# Nanobody variants at the SpeD interface

Target, SpeD from Caudoviricetes: MKHVLFNLKDCLPCNCGSTLLDDEEFVKETLIEAAKIGKLEVLKVETHKFDPQGVTGFALLAESHISIHTWPEDNLARCDLFSCNPDTDYKAVINYMQGRFNSAEVKRWSCNRS

Starting nanobody, with both chains numbered sequentially: EVQLVESGGGLVQPGGSLRLSCAASGFTFSFYYMSWVRQAPGKGLEWIGRIFLYGNTKYNPSLESLVTISRDNSKNTLYLQMNSLRAEDTATYYCARDLGFDKDPDLEDFDYWGQGTTVTVSS

Folding the sequences together gives this model.
Amino acid sequence: MKHVLFNLKDCLPCNCGSTLLDDEEFVKETLIEAAKIGKLEVLKVETHKFDPQGVTGFALLAESHISIHTWPEDNLARCDLFSCNPDTDYKAVINYMQGRFNSAEVKRWSCNRS
Amino acid sequence: EVQLVESGGGLVQPGGSLRLSCAASGFTFSFYYMSWVRQAPGKGLEWIGRIFLYGNTKYNPSLESLVTISRDNSKNTLYLQMNSLRAEDTATYYCARDLGFDKDPDLEDFDYWGQGTTVTVSS
């Protein structure tokens, strides 16, 4: 079982007219799709939007979780993926989430928690 | 099956312009950053630029004034516009699927490459 921490850094403004890191529904949709791409079964996704800005999201998965905390003011998200499923595609999850938030750089750490 | 097929290369005179295309298939094109890379004869690989999902771009600073990268997600196509071409721009030009993990491009994070299209700038 593996635990990956990843920071989505330098999230560029999109030409779509919205601040993606501060969009609670966008964060929620991203967690749902990221789990599917990682070959993970979603049980529940919860999000919370903070005042004046920032979103926390958590995907409860059958064997794991994905979490995200956003700092729109810093163009940054801090995320983790923990999975007991050996078939988990961690790279695909990170790539998808990086792309969704228009991040120019990812810092990653991983450990085996067996 | 992931495929990337470049086209639009050929012979062009110095000072000319050329637009290269890269047709993508076998994956969800709109989920991936894409890059252009070139290799002049007898030289190493030189990264040209990256395009993000929503149209933002980042370029090699030495080439920034000479190139424009764009994408059309509805056509699964990546483009490279090159202007004011010089003899030193003679190269094979590749498109690549860019996983995008590093701020500075790491060619090891480009997981699929096209076969390339050759551009020759000559009188």

All structures and binding effects described here were computed, and none was measured.

## CDR1 at the target helices

The first round mutated binder Phe31 to Tyr, and predicted binding improved. In CDR1, the phenylalanine had rested against Ile37 and Tyr96, both in target helices. Tyrosine kept those contacts and added a hydrogen bond to target Glu33. The gain probably came from giving the carboxylate a hydroxyl partner without giving up the ring. This variant became the current lead.

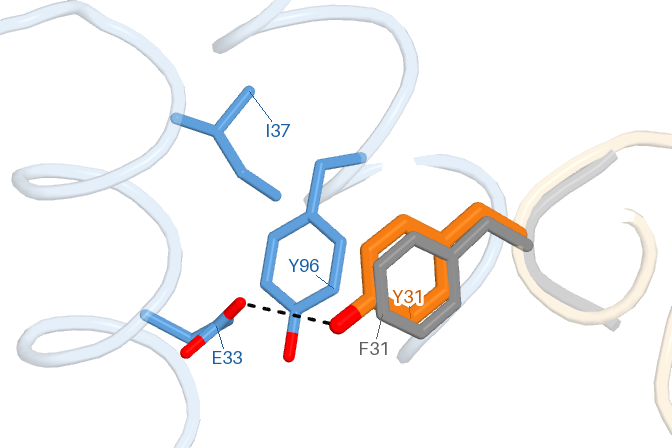
Binder Phe31 to Tyr, with the old side chain gray, the new one orange, and target Glu33, Ile37 and Tyr96 blue. Here and below, any dashes link polar atoms that lie close in one sampled model; some don't hold up in repeat predictions, and the text doesn't count them.

## CDR3 and CDR2 at the target strands and adjoining helix

For binder Phe101 to Arg, the computed result was much weaker binding than the current lead. This CDR3 phenylalanine had lain against target Lys91, Ile94, Val106 and Arg108, with its backbone hydrogen-bonded to that of Val106. The variant had no reliable bound arrangement. A positive charge was probably a poor match for a hydrophobic patch bordered by basic residues.

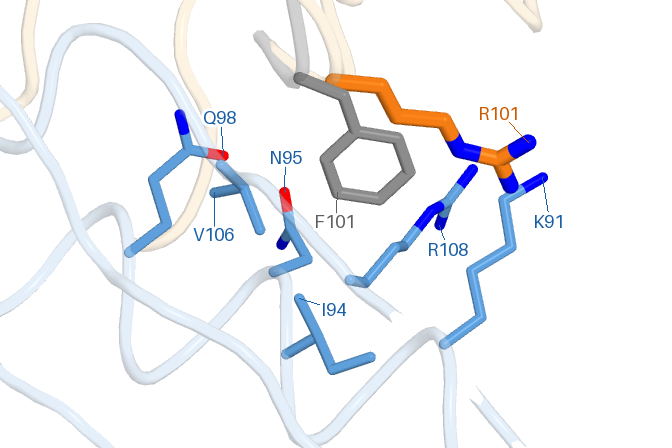
Binder Phe101 to Arg, overlaid on the earlier pose, with target Lys91, Ile94, Asn95, Gln98, Val106 and Arg108.

With binder Phe52 mutated to Leu, engagement with the target was expected to be severely impaired. The CDR2 ring had touched Leu12 in a target loop and Ala104 in a target strand, whereas the variant could not be placed with confidence. Leucine is also hydrophobic, so the site may depend on the reach and flat face of the ring.

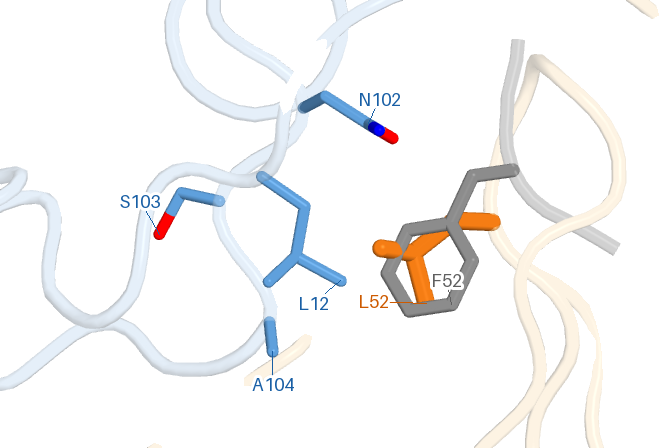
Binder Phe52 to Leu, with target Leu12, Asn102, Ser103 and Ala104.

Following binder Gly100 to Ser, predicted affinity decreased sharply relative to the current lead. The backbone of this CDR3 glycine had formed a hydrogen bond to Gln98 in a target helix. No dependable complex emerged with serine. Glycine needs little room and allows unusual backbone angles, and either property may have helped the loop approach the helix.

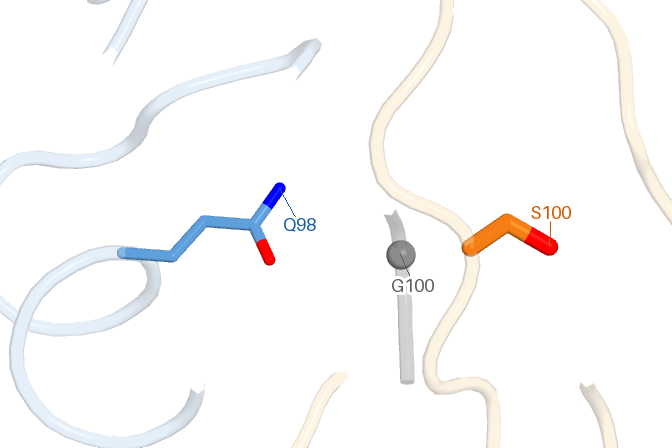
Binder Gly100 to Ser, overlaid on the earlier pose, with target Gln98.

## The tyrosines of CDR1 and CDR2

Modeling suggested that, upon mutation of Tyr32 to His, the binder lost much of its affinity. The CDR1 tyrosine had leaned on Asn95 in a target helix, while the histidine variant's position on the target was uncertain. A smaller, more polar ring apparently could not stand in for tyrosine here.

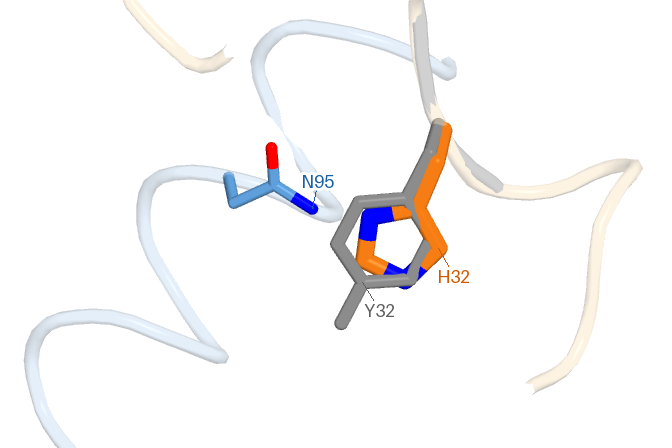
Binder Tyr32 to His, overlaid on the earlier pose, with target Asn95.

The variant with binder Tyr54 mutated to Trp was predicted to bind far less tightly than the current lead. This CDR2 tyrosine had nestled among target Cys14, Leu20, Arg100 and Asn102. It also hydrogen-bonded to the backbone of Arg100, and its own backbone bonded to target Asn15. Tryptophan gave no trustworthy arrangement, perhaps because it is bulkier and lacks the hydroxyl.

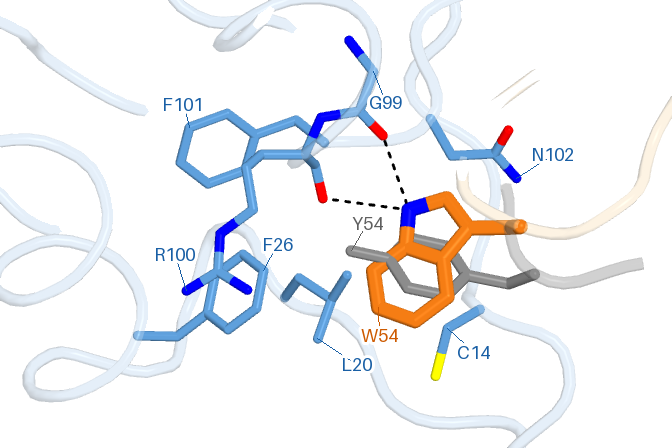
Binder Tyr54 to Trp, with target Cys14, Leu20, Phe26, Gly99, Arg100, Phe101 and Asn102.

## The charged stretch of CDR3

When binder Lys103 was mutated to Tyr, predicted binding suffered greatly. In the current lead, the lysine formed a salt bridge with target Asp10 and lay along target Glu105. The variant had no well-defined place on the target. A neutral ring cannot supply the positive charge that these acidic neighbors seemed to favor.

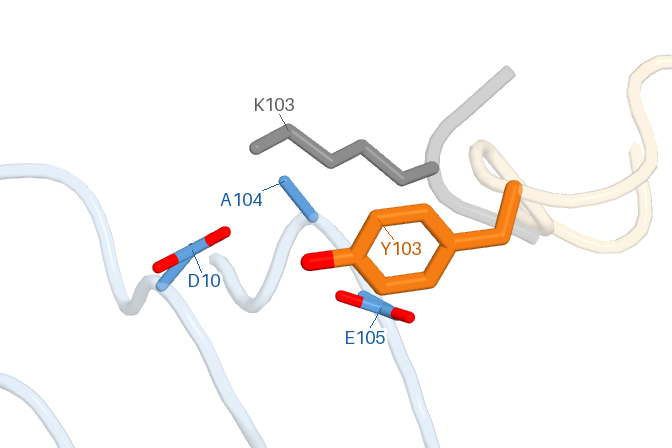
Binder Lys103 to Tyr, overlaid on the earlier pose, with target Asp10, Ala104 and Glu105.

For binder Asp106 to Ser, the computation gave tighter binding. Neither residue made a lasting contact with the target, so the contacts did not explain the gain. An indirect effect on the shape or charge of CDR3 was possible. Ser106 joined Tyr31 in the current lead.

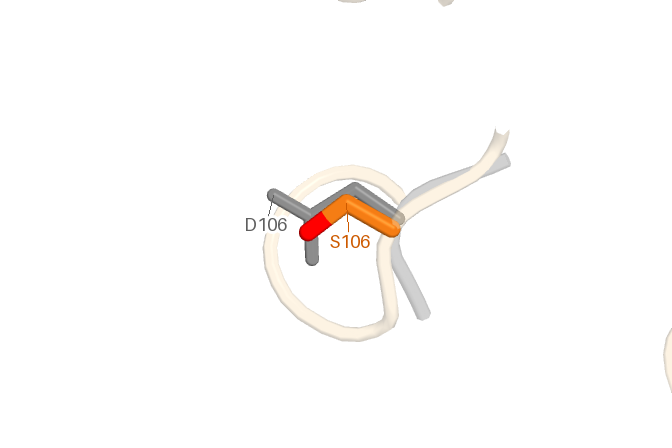
Binder Asp106 to Ser, with no target residue near enough to be drawn.

## CDR1 and CDR3 around the target's helix-to-strand junction

With Tyr33 mutated to Pro, the binder's engagement with the target was predicted to be greatly impaired. The CDR1 tyrosine had covered target Gln98 and Gly99 and hydrogen-bonded to the backbones of target Gln98 and Ser103. The proline variant could not be positioned reliably. Proline has neither the reach nor the hydroxyl for such contacts, and it may also have strained the binder's backbone.

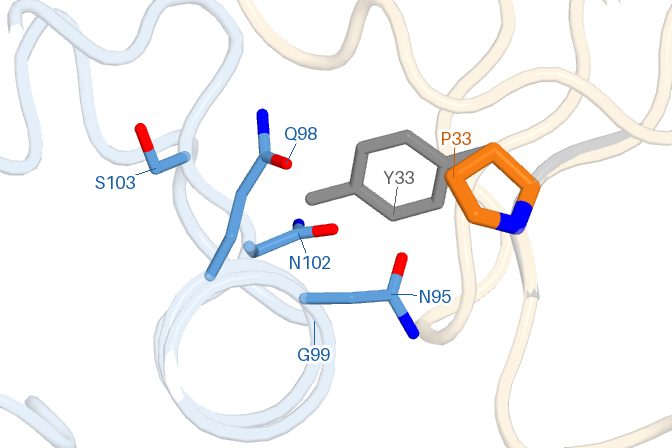
Binder Tyr33 to Pro, overlaid on the earlier pose, with target Asn95, Gln98, Gly99, Asn102 and Ser103.

After binder Tyr33 to Val, modeled affinity fell far below that of the current lead. Where tyrosine had reached the target backbone at Gln98 and Ser103, valine yielded no convincing complex. Valine does not lock the backbone as proline does, which suggested that losing the tyrosine side chain was the problem common to both.

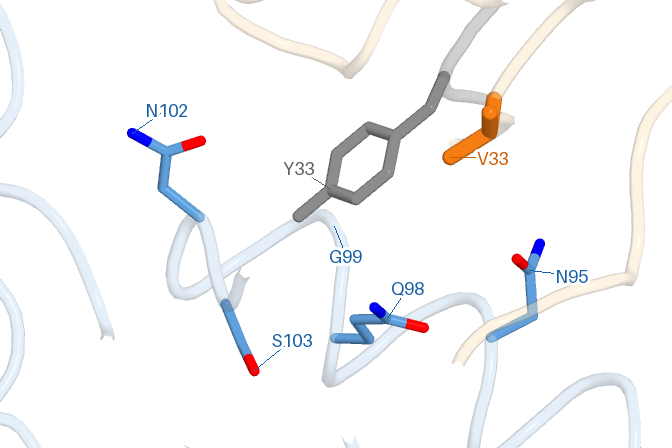
Binder Tyr33 to Val, with target Asn95, Gln98, Gly99, Asn102 and Ser103.

Binder Lys103 to Tyr was tried again, now alongside Ser106, and modeling indicated a large loss of affinity. The lysine had still paired with target Asp10 and touched Glu105, and the variant's placement was again uncertain. The same result in both backgrounds supported a role for the salt bridge.

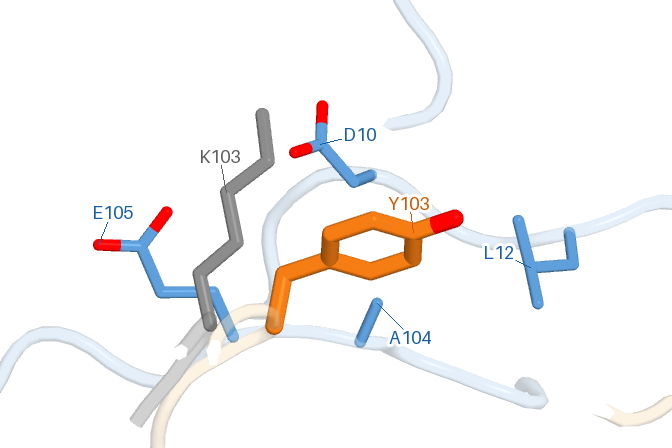
Binder Lys103 to Tyr, overlaid on the earlier pose, with target Asp10, Leu12, Ala104 and Glu105.

## CDR2 at the end of the target helix

The variant with binder Leu53 mutated to Val was predicted to bind far more tightly than the current lead. Both side chains sat against target Gly99, and the contacts changed only nearby. Binder Tyr54 gained a contact with target Cys16, while binder Asn56 lost its hydrogen bond to the backbone of target Pro13.

Glycine leaves the helix backbone exposed, and the shorter, beta-branched valine may have let CDR2 settle against it more comfortably. These small changes did not clearly account for the size of the gain. Val53 was carried forward with Tyr31 and Ser106.

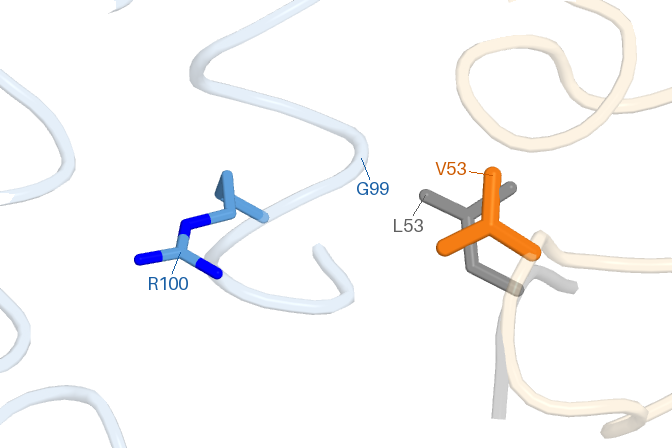
Binder Leu53 to Val, with target Gly99 and Arg100.

## The aromatic residues of CDR1 and CDR3

When binder Tyr32 was mutated to Ser, predicted binding suffered. Serine did not maintain the ring's contact with target Asn95. Elsewhere, the backbone of binder Leu99 gained a hydrogen bond to Asn95, and binder Asp111 formed a salt bridge with target Lys91. In CDR2, Tyr54 lost touch with target Cys16, as did Asn56 with target Leu12. The new polar contacts apparently did not make up for the lost packing.

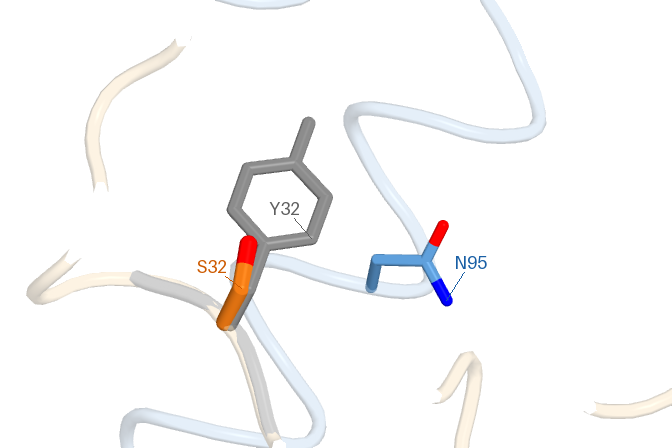
Binder Tyr32 to Ser, with target Asn95.

For binder Tyr33 to Ala, computed binding was much weaker. The tyrosine's contacts with target Gln98, Gly99 and Ser103 disappeared, and alanine only grazed target Asn95. The binder shifted, so that its Asp109 gained a salt bridge with target Lys91, while its Tyr32 left Asn95 and its Phe52 left target Leu12 and Ala104. Together with the proline and valine results, this suggested that Tyr33 helped seat the whole binder.

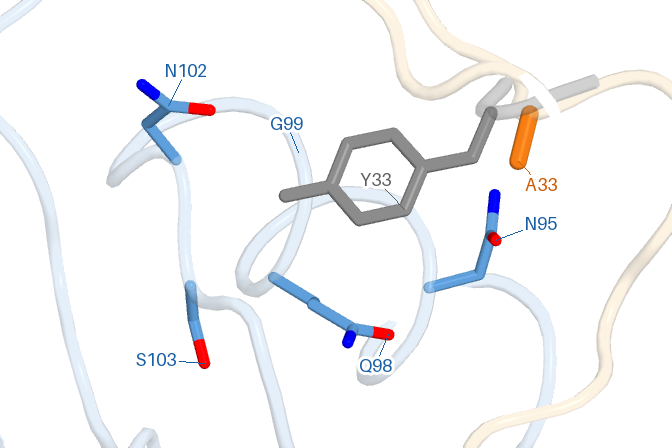
Binder Tyr33 to Ala, with target Asn95, Gln98, Gly99, Asn102 and Ser103.

With binder Tyr31 mutated to Arg, engagement was expected to be heavily impaired. Tyrosine had lain against target Ile37 and Tyr96, hydrogen-bonding to target Glu33 and, through its backbone, to target Asn95. Arginine could in principle pair with Glu33, but no credible complex emerged. Since phenylalanine and tyrosine both fitted here, an aromatic ring probably mattered more than a complementary charge.

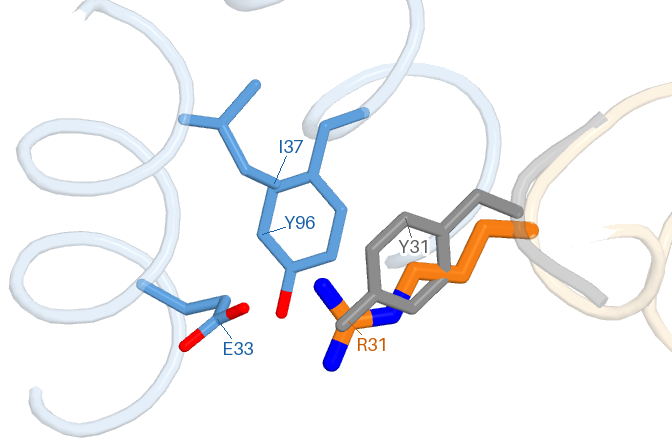
Binder Tyr31 to Arg, overlaid on the earlier pose, with target Glu33, Ile37 and Tyr96.

Following binder Tyr32 to Asn, predicted affinity decreased relative to the current lead. Asparagine only brushed target Asn95, where the ring had rested. Binder Asn56 regained its hydrogen bond to the backbone of target Pro13 but left target Leu12, and binder Tyr54 left target Cys16. All the replacements at position 32 pointed to a preference for tyrosine's broad ring, although the contacts did not explain why histidine fared worse than serine or asparagine. Histidine had also been tried on an earlier lead.

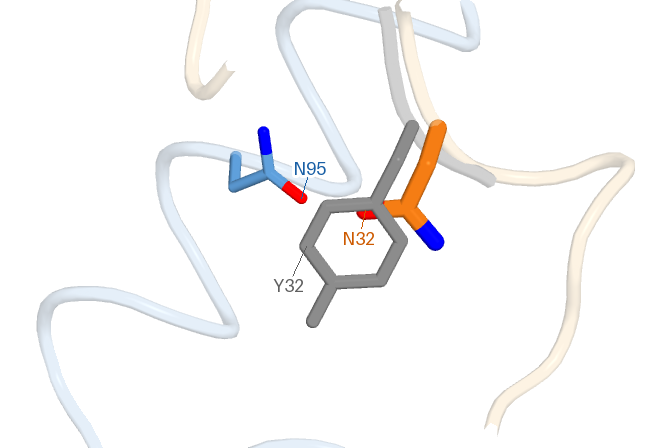
Binder Tyr32 to Asn, with target Asn95.

Modeling suggested that mutating Phe101 to Asp cost the binder much of its affinity. In the current lead, the ring lay against target Ile94, Val106 and Arg108, and the backbone paired with Val106. The aspartate variant could not be placed reliably, despite the nearby target arginine. With both charges disfavored, this position most likely depended on hydrophobic packing.

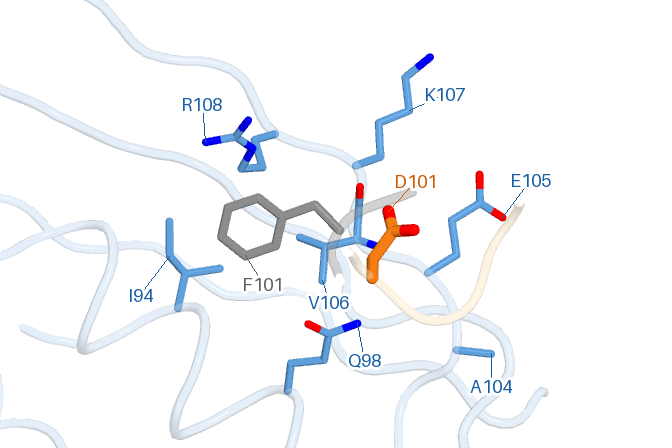
Binder Phe101 to Asp, overlaid on the earlier pose, with target Ile94, Gln98, Ala104, Glu105, Val106, Lys107 and Arg108.

## The whole interface

The best design of the series combined Phe31 to Tyr, Leu53 to Val and Asp106 to Ser. It was predicted to bind far better than the starting nanobody, and its interface was modeled with confidence.

Its sequence: EVQLVESGGGLVQPGGSLRLSCAASGFTFSYYYMSWVRQAPGKGLEWIGRIFVYGNTKYNPSLESLVTISRDNSKNTLYLQMNSLRAEDTATYYCARDLGFDKDPSLEDFDYWGQGTTVTVSS

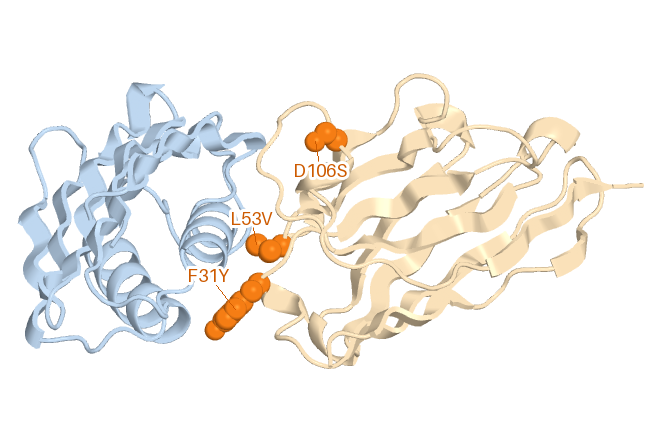
The final complex, with SpeD pale blue, the binder pale orange, and side chains that differ from the start as orange spheres.

The predictions favored a binder that met SpeD with aromatic side chains from every CDR. In CDR1, that meant Tyr31 against target Ile37 and Tyr96 with a hydrogen bond to Glu33, Tyr32 on target Asn95, and Tyr33 reaching the target backbone at Gln98 and Ser103. In CDR2, it meant Phe52 against target Leu12 and Ala104, and Tyr54 between the target's cysteine-bearing loop and Arg100. In CDR3, it meant Phe101 over target Ile94 and Val106.

Around these rings, the predictions favored a compact valine at binder position 53, glycine at 100, and a positively charged lysine at 103 facing target Asp10. Serine was preferred to aspartate at binder position 106, without a steady target contact. They argued against placing a charge at binder position 31 or 101, shrinking the side chain at 32, 33 or 52, enlarging it at 54 or 100, or trading the lysine at 103 for a neutral ring.